Engineer: This site mixes charged and polar groups with oily ones, so a binder has to cover nonpolar surface without stranding a charge away from water. The target is a NUDIX domain-containing protein from Tateyamaria, and the binder is an 83-residue minibinder.

The target sequence is: MQGTDMVSSVAVKKSIVFIRRGSGILVFRHPQAGVQLPKGTVEFDETPATAARREVFEEVGLALQGPLHALGTWSCPTPPALWHVFVAEAPVGTEEAWQHAPTGGGDETGLVFDVFWIDVYDARDRLHPLFLPVLDMMQQHVGSG

The starting binder is: MEKITEEEALKELIRLAEILVPFYGVFDDDELDWLREYMKEVARASEGRSREYQRIVSKLDGDGLKDLEAPKEVLEELRKAAQ

Structure prediction before any mutation:
Amino acid sequence: MQGTDMVSSVAVKKSIVFIRRGSGILVFRHPQAGVQLPKGTVEFDETPATAARREVFEEVGLALQGPLHALGTWSCPTPPALWHVFVAEAPVGTEEAWQHAPTGGGDETGLVFDVFWIDVYDARDRLHPLFLPVLDMMQQHVGSG
Amino acid sequence: MEKITEEEALKELIRLAEILVPFYGVFDDDELDWLREYMKEVARASEGRSREYQRIVSKLDGDGLKDLEAPKEVLEELRKAAQ
């Protein structure tokens, strides 16, 4: 049985961003869904890198202007999507923690996210399980570098 | 989707519900729509018990998708159907 036979066969692209400072990565807590990374759909006329910068701004309020390093892609099977995974250094002066009202609209309207840092090596127990495959990519990046 | 046995359909529906329950609040709208529609497709493709599976999965329609309890109820009913 093919999971995409009756739904769109066009590959959906997502961008996911690890914002790092030393061994810390920036995360946010959704009041209902728990601890997440900035993630979102790459729009039709947008590159994955552009989407990555947009989603970070919308979800945590940071304007990333420095380089995005592409870690690679991960093919999420369910729902099917190609996740483009990036790492970026935190801008100088980024706070230790803050609250941010996401600006992406939709079901996020009216929510407030708590934004904070976790150690990348403690992240497996803290992040929502959806992100564990891409966390593996990040941990390999830090370990090899 | 090609027809599948009722045992294959039930196994796949349980697998999908087991993904949906812990991740419900982290999926965006298009991800939730995809999961709901795929579960309906699996239910319709079942050679047996298709109406039963469709009825169970239909609890995710409308406000059910916004209600965290609906995915849990669907999973429990599917597990009971497997006994």

What evidence do we have?

Analyst: Every structure and outcome here comes from prediction, and none from a binding measurement. Each mutant is compared with its parent, the best design up to that point.

Engineer: What consequence does phenylalanine in place of the binder's Glu31 have for binding?

Analyst: Predicted binding becomes weaker, so the parent stays. Glu31, in the second helix, forms salt bridges with target Lys14 and Lys39 and rests against Lys14 and Pro79. The mutant has no reliable placement on the target, plausibly because a neutral ring cannot balance those lysines.

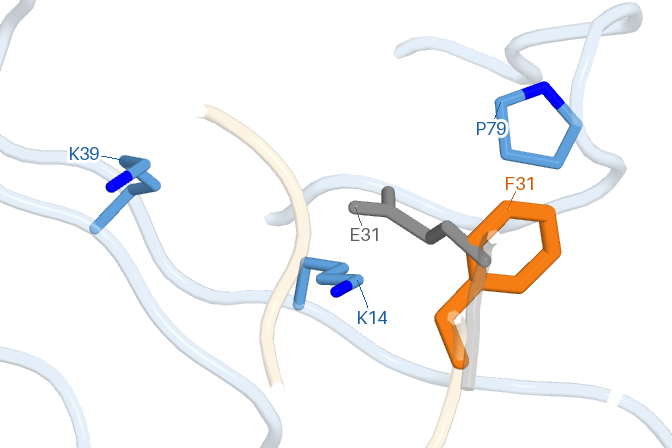
Phenylalanine in place of Glu31, with target Lys14, Lys39 and Pro79; in close-ups the old side chain is gray, the new one orange and the target blue. Throughout, dashed lines are the polar contacts of just the one model drawn; only those that persist from model to model count as bonds in the text.

Engineer: Would glycine in place of Phe23, together with glutamate in place of Asp28, disrupt binding?

Analyst: No, the pair enhances predicted binding, and both carry forward. Phe23, in the first helix, lies against target His128, Pro129 and Leu130, whereas glycine only grazes His128. In the following loop, Glu28 keeps aspartate's salt bridge to target Lys14, meets Gly40 and hydrogen-bonds to the side chain and backbone of Thr41, though it nears the like-charged Glu55. Binder Tyr38 loses target Gly3. Glutamate's extra reach may help, but neither substitution can be credited alone.

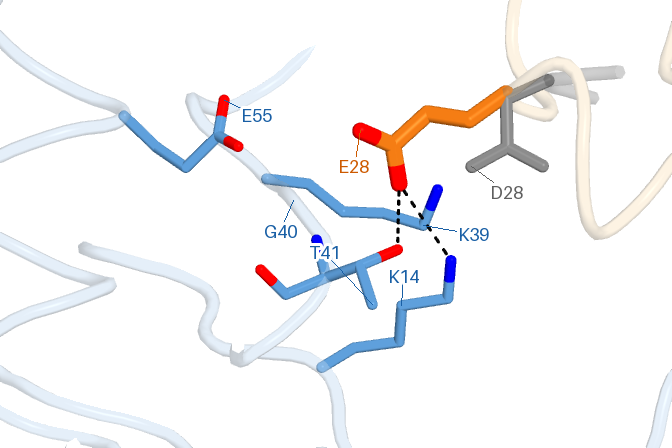
Glutamate in place of Asp28, with target Lys14, Lys39, Gly40, Thr41 and Glu55.

Engineer: Does the mutant with phenylalanine in place of Trp34 gain or lose affinity?

Analyst: It loses predicted affinity and is set aside. From the second helix, Trp34 covers target Thr78, Pro79 and Pro80, while phenylalanine reaches only the prolines. Proline rings sit well against aromatic faces, and the broader indole probably covers this loop better.

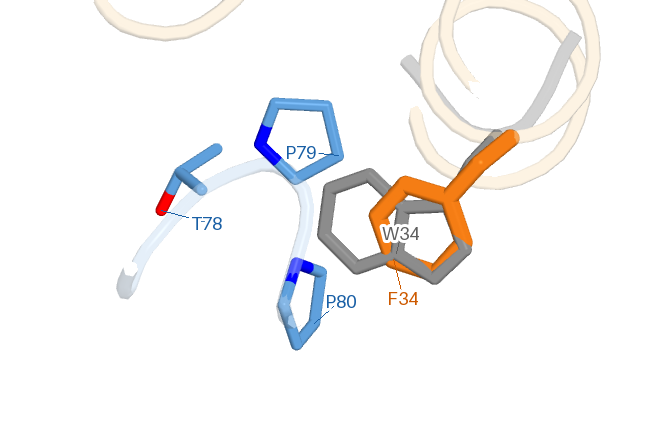
Phenylalanine in place of Trp34, with target Thr78, Pro79 and Pro80.

Engineer: How does threonine in place of Gly25 fare?

Analyst: It fares worse in the prediction. The backbone of this loop glycine hydrogen-bonds to target Gln36. Threonine also bonds to Gln36 and touches His30, but the contacts around it shift. Binder Ile19 leaves target Thr78 and takes over Pro22's backbone bond to target His128. Binder Asp30 loses its salt bridge to target Lys14, while Lys66 gains one to target Asp107. A side chain here seems to unsettle the fit.

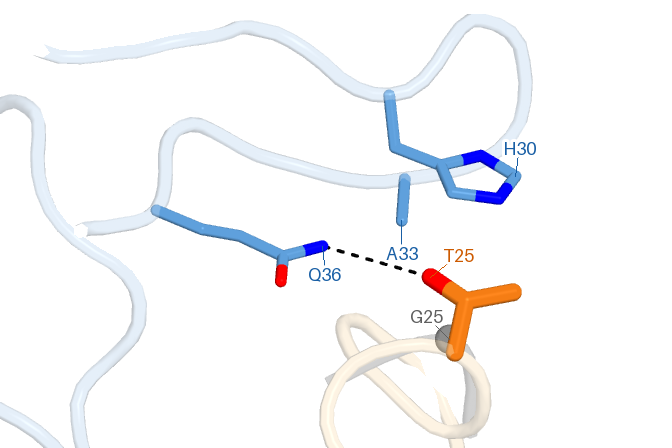
Threonine in place of Gly25, with target His30, Ala33 and Gln36.

Engineer: And what does tyrosine in place of Gly25 do to binding?

Analyst: Predicted binding becomes much weaker, so glycine stays. The ring meets target His30 and Ala33, but the bond to Gln36 goes. Again binder Lys66 pairs with target Asp107, while Ile19 and Pro22 lose their holds on target Thr78 and His128. Both substitutions suggest that the loop needs glycine's small size or backbone freedom.

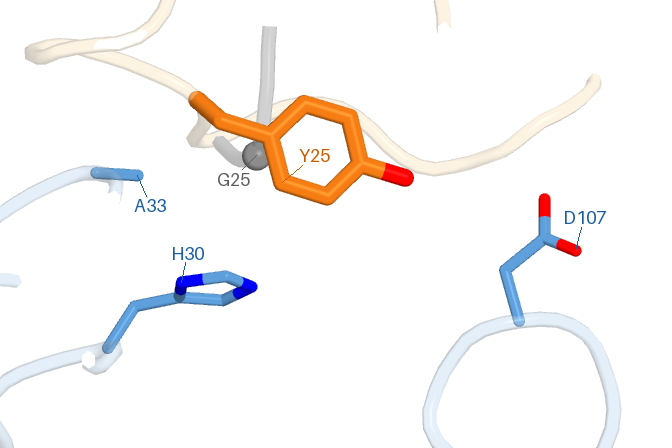
Tyrosine in place of Gly25, with target His30, Ala33 and Asp107.

Engineer: Would phenylalanine in place of Tyr24 disrupt binding?

Analyst: No, it enhances predicted binding, and this mutant becomes the parent. In the same loop, tyrosine only brushes target Gln32 and Ala33, and phenylalanine brushes Ala33. Removing an unpartnered hydroxyl could help, but such faint contacts do not explain the gain.

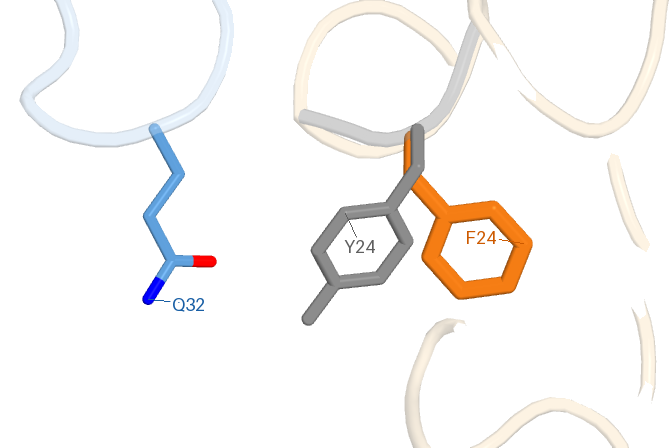
Phenylalanine in place of Tyr24, with target Gln32.

Engineer: Is affinity gained or lost with leucine in place of Pro22?

Analyst: Predicted affinity is gained, and leucine carries forward. This first-helix position keeps its backbone hydrogen bond to target His128 and now also packs against that residue. The added nonpolar contact is a likely reason, and leucine generally suits a helix better than proline.

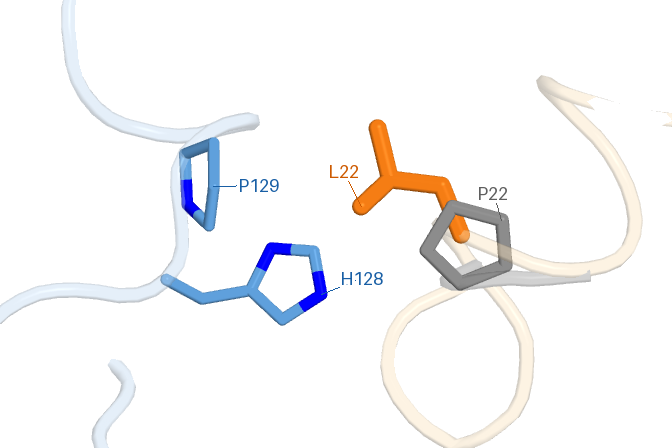
Leucine in place of Pro22, with target His128 and Pro129.

Engineer: How does alanine in place of Ile19 compare with the parent?

Analyst: It is predicted to fare worse, so isoleucine stays. Ile19, also in the first helix, sits against target Thr78, which alanine's methyl hardly reaches. Binder Arg15 gains a hydrogen bond to Thr78, apparently too little to replace the packing.

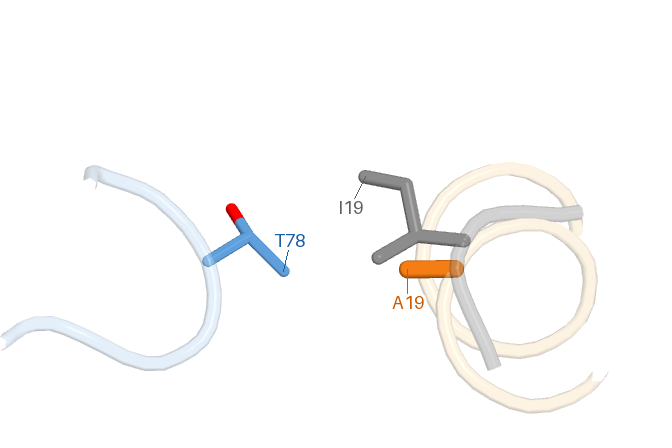
Alanine in place of Ile19, with target Thr78.

Engineer: What follows from lysine in place of Glu2 plus asparagine in place of Asp67?

Analyst: Predicted binding is essentially unchanged, and neither is kept. Both are loop positions with no lasting target contact before or after, which probably explains why the shift in charge matters so little.

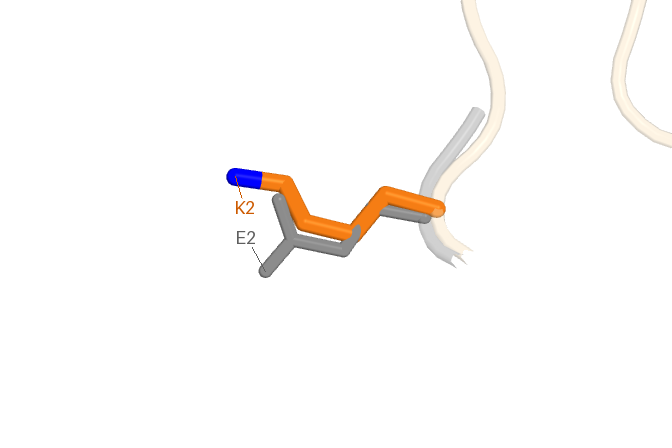
Lysine in place of Glu2, with no target residue close enough to draw.

Engineer: Would glutamate in place of Asp33 disrupt binding?

Analyst: No, predicted binding looks undisturbed, and the parent stays. Neither acid at this second-helix position engages the target steadily. Binder Glu37 picks up a contact with target Met6, to no evident benefit.

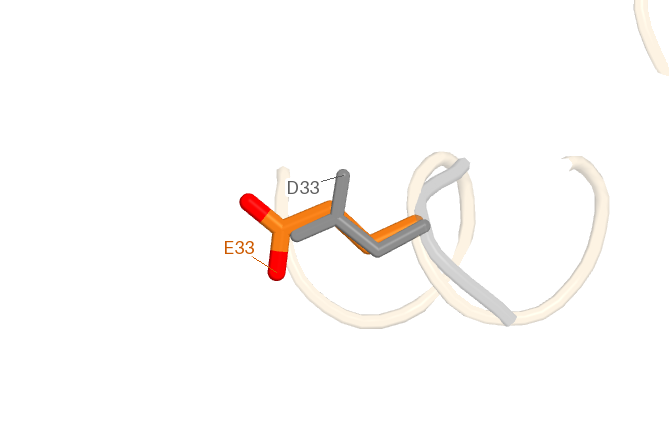
Glutamate in place of Asp33, with no target residue close enough to draw.

Engineer: Does tyrosine in place of Glu28 gain or lose affinity?

Analyst: It loses a great deal of predicted affinity and is dropped. The salt bridge to target Lys14 and the bonds to Thr41 disappear. Tyrosine instead lies against target Lys39 and Gly40, hydrogen-bonding to Glu59 and the Lys39 backbone. Binder Leu22 and Trp34 also gain contacts, with target Leu130 and Met6 respectively. These additions seem a poor exchange for a well-paired carboxylate.

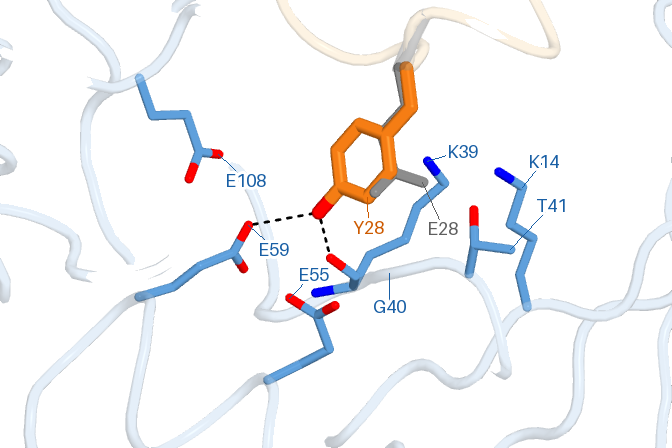
Tyrosine in place of Glu28, with target Lys14, Lys39, Gly40, Thr41, Glu55, Glu59 and Glu108.

Engineer: How does leucine in place of Glu28 fare alongside asparagine in place of Asp30?

Analyst: The pair fares worse in the model and is not kept. In the parent, both acids form salt bridges with target Lys14 and hydrogen bonds with Thr41. Leucine merely packs against Lys14, Gly40 and Thr41, and asparagine, in the second helix, against target Val12. Binder Glu31 also loses its bridge to target Lys39. The thinned charge network probably accounts for the loss, though the blame cannot be divided between the substitutions.

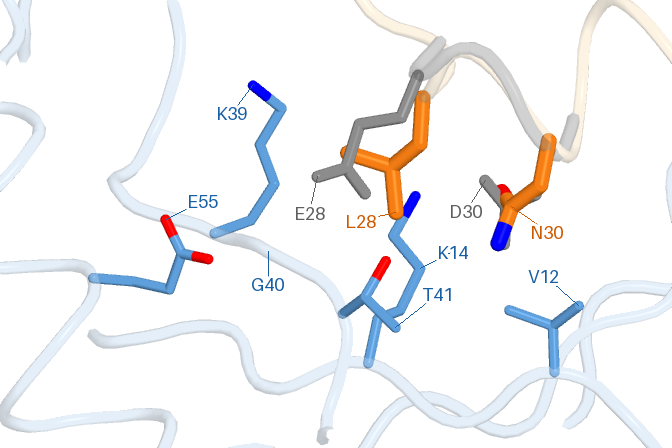
Leucine in place of Glu28 and asparagine in place of Asp30, with target Val12, Lys14, Lys39, Gly40, Thr41 and Glu55.

Engineer: What effect does threonine in place of Glu28 have?

Analyst: Predicted binding becomes weaker, so glutamate stays. Short and neutral, threonine scarcely reaches target Lys14 and Thr41. Binder Asp30 loses its bridge to Lys14, Glu31 its packing there, and Val26 its contact with target Gln36, although Trp34 regains target Thr78. Polarity alone appears insufficient.

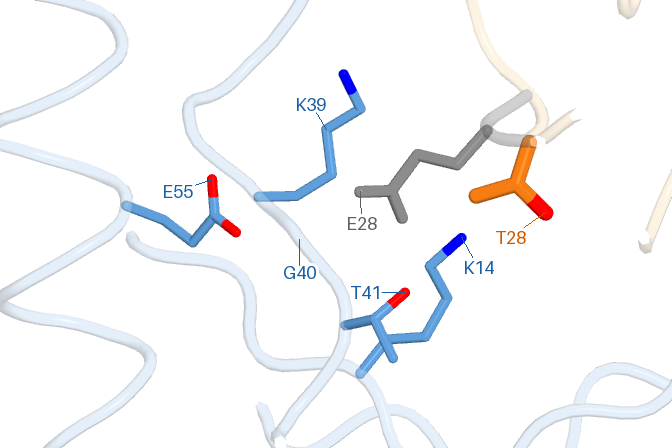
Threonine in place of Glu28, with target Lys14, Lys39, Gly40, Thr41 and Glu55.

Engineer: Would histidine in place of Arg15, with tryptophan in place of Glu31, disrupt binding?

Analyst: Yes, predicted binding is severely disrupted, and both are discarded. The model cannot settle on a bound arrangement. Arg15 only skims target Thr78 in the parent, whereas Glu31 bridges target Lys14 and Lys39. That and the earlier phenylalanine mutant point toward position 31, but histidine may contribute.

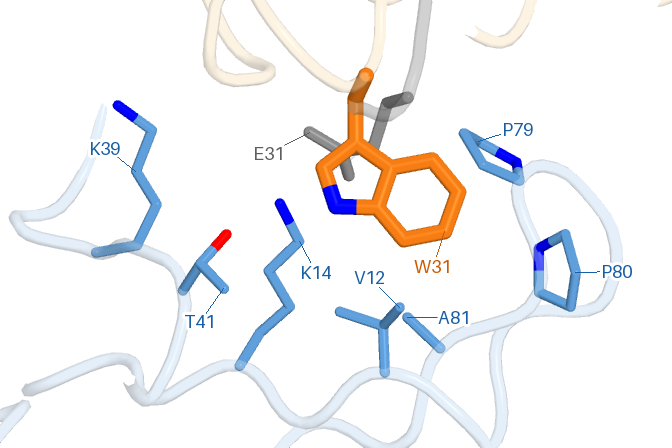
Tryptophan in place of Glu31, with target Val12, Lys14, Lys39, Thr41, Pro79, Pro80 and Ala81.

Engineer: Is affinity gained or lost with tyrosine in place of Phe24 and glutamate in place of Phe27?

Analyst: Much predicted affinity is lost, and the parent stands. This mutant also lacks a dependable placement. Phe24 only brushes target Ala33, but its loop neighbor Phe27 nestles against target Pro79 and Leu130, a nonpolar setting ill suited to a charge. Returning to Tyr24 undoes an earlier gain, yet previous designs dock with it, so I suspect Glu27 more, without a mutant that isolates it.

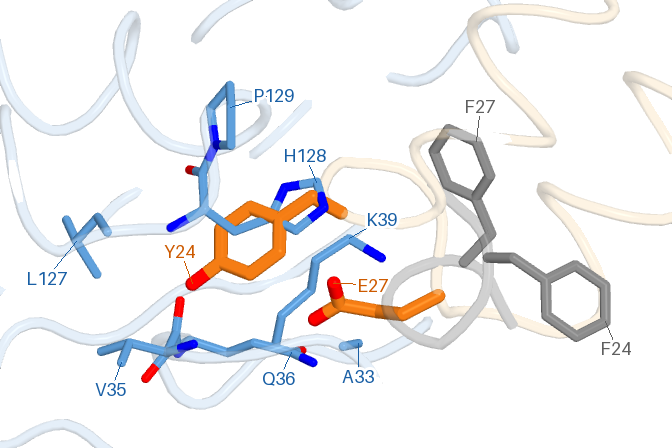
Tyrosine in place of Phe24 and glutamate in place of Phe27, laid onto the parent's pose, with target Ala33, Val35, Gln36, Lys39, Leu127, His128 and Pro129.

Engineer: How does phenylalanine in place of Glu28 fare?

Analyst: It is predicted to fare worse and is not kept. The ring lies against target Lys39 and Gly40 but offers nothing to replace the links to Lys14 and Thr41. Every neutral residue tried here gives up those salt-bridge and hydrogen-bond interactions, though the contacts do not explain why tyrosine suffers more.

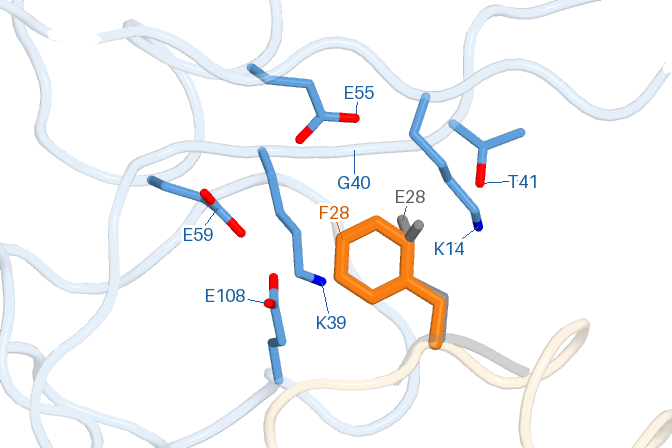
Phenylalanine in place of Glu28, with target Lys14, Lys39, Gly40, Thr41, Glu55, Glu59 and Glu108.

Engineer: Which design comes out best overall?

Analyst: The one carrying Leu22, Gly23, Phe24 and Glu28. It is predicted to bind far better than the starting binder, with a confidently modelled interface.

Its sequence is: MEKITEEEALKELIRLAEILVLGFGVFEDDELDWLREYMKEVARASEGRSREYQRIVSKLDGDGLKDLEAPKEVLEELRKAAQ

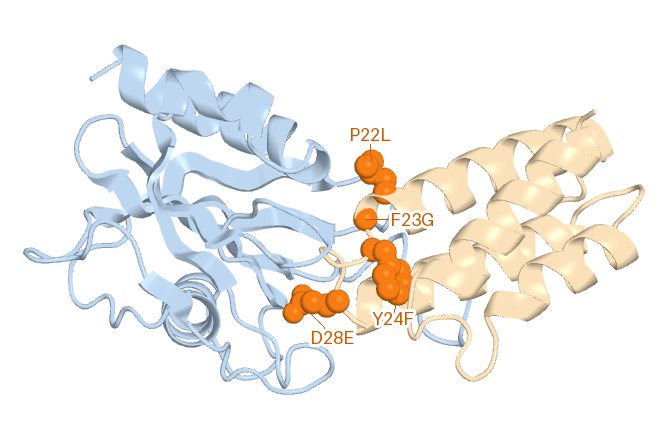
The whole final complex, with the target pale blue, the binder pale orange and the side chains that differ from the start as orange spheres.

Engineer: So what does this target want from a binder?

Analyst: The predictions favor a cluster of acids beside a nonpolar patch. Binder Glu28, Asp30 and Glu31 gather around target Lys14, with further links to Lys39 and Thr41, although Asp30 is never varied alone.

For the nonpolar part, they favor isoleucine at binder position 19 against target Thr78, leucine at 22 against His128, and tryptophan at 34 over Pro79 and Pro80. Binder Val26, Phe27 and Leu35 complete the packing around target Pro79, Leu130 and Phe131, though their separate contributions are untested. Glycine is preferred at binder position 25, and phenylalanine over tyrosine at 24, while the substitutions at 2, 33 and 67 make little difference.

The predictions argue against neutral residues at 28, aromatic rings at 31, a side chain at 25, smaller residues at 19 or 34, and probably a charge at 27.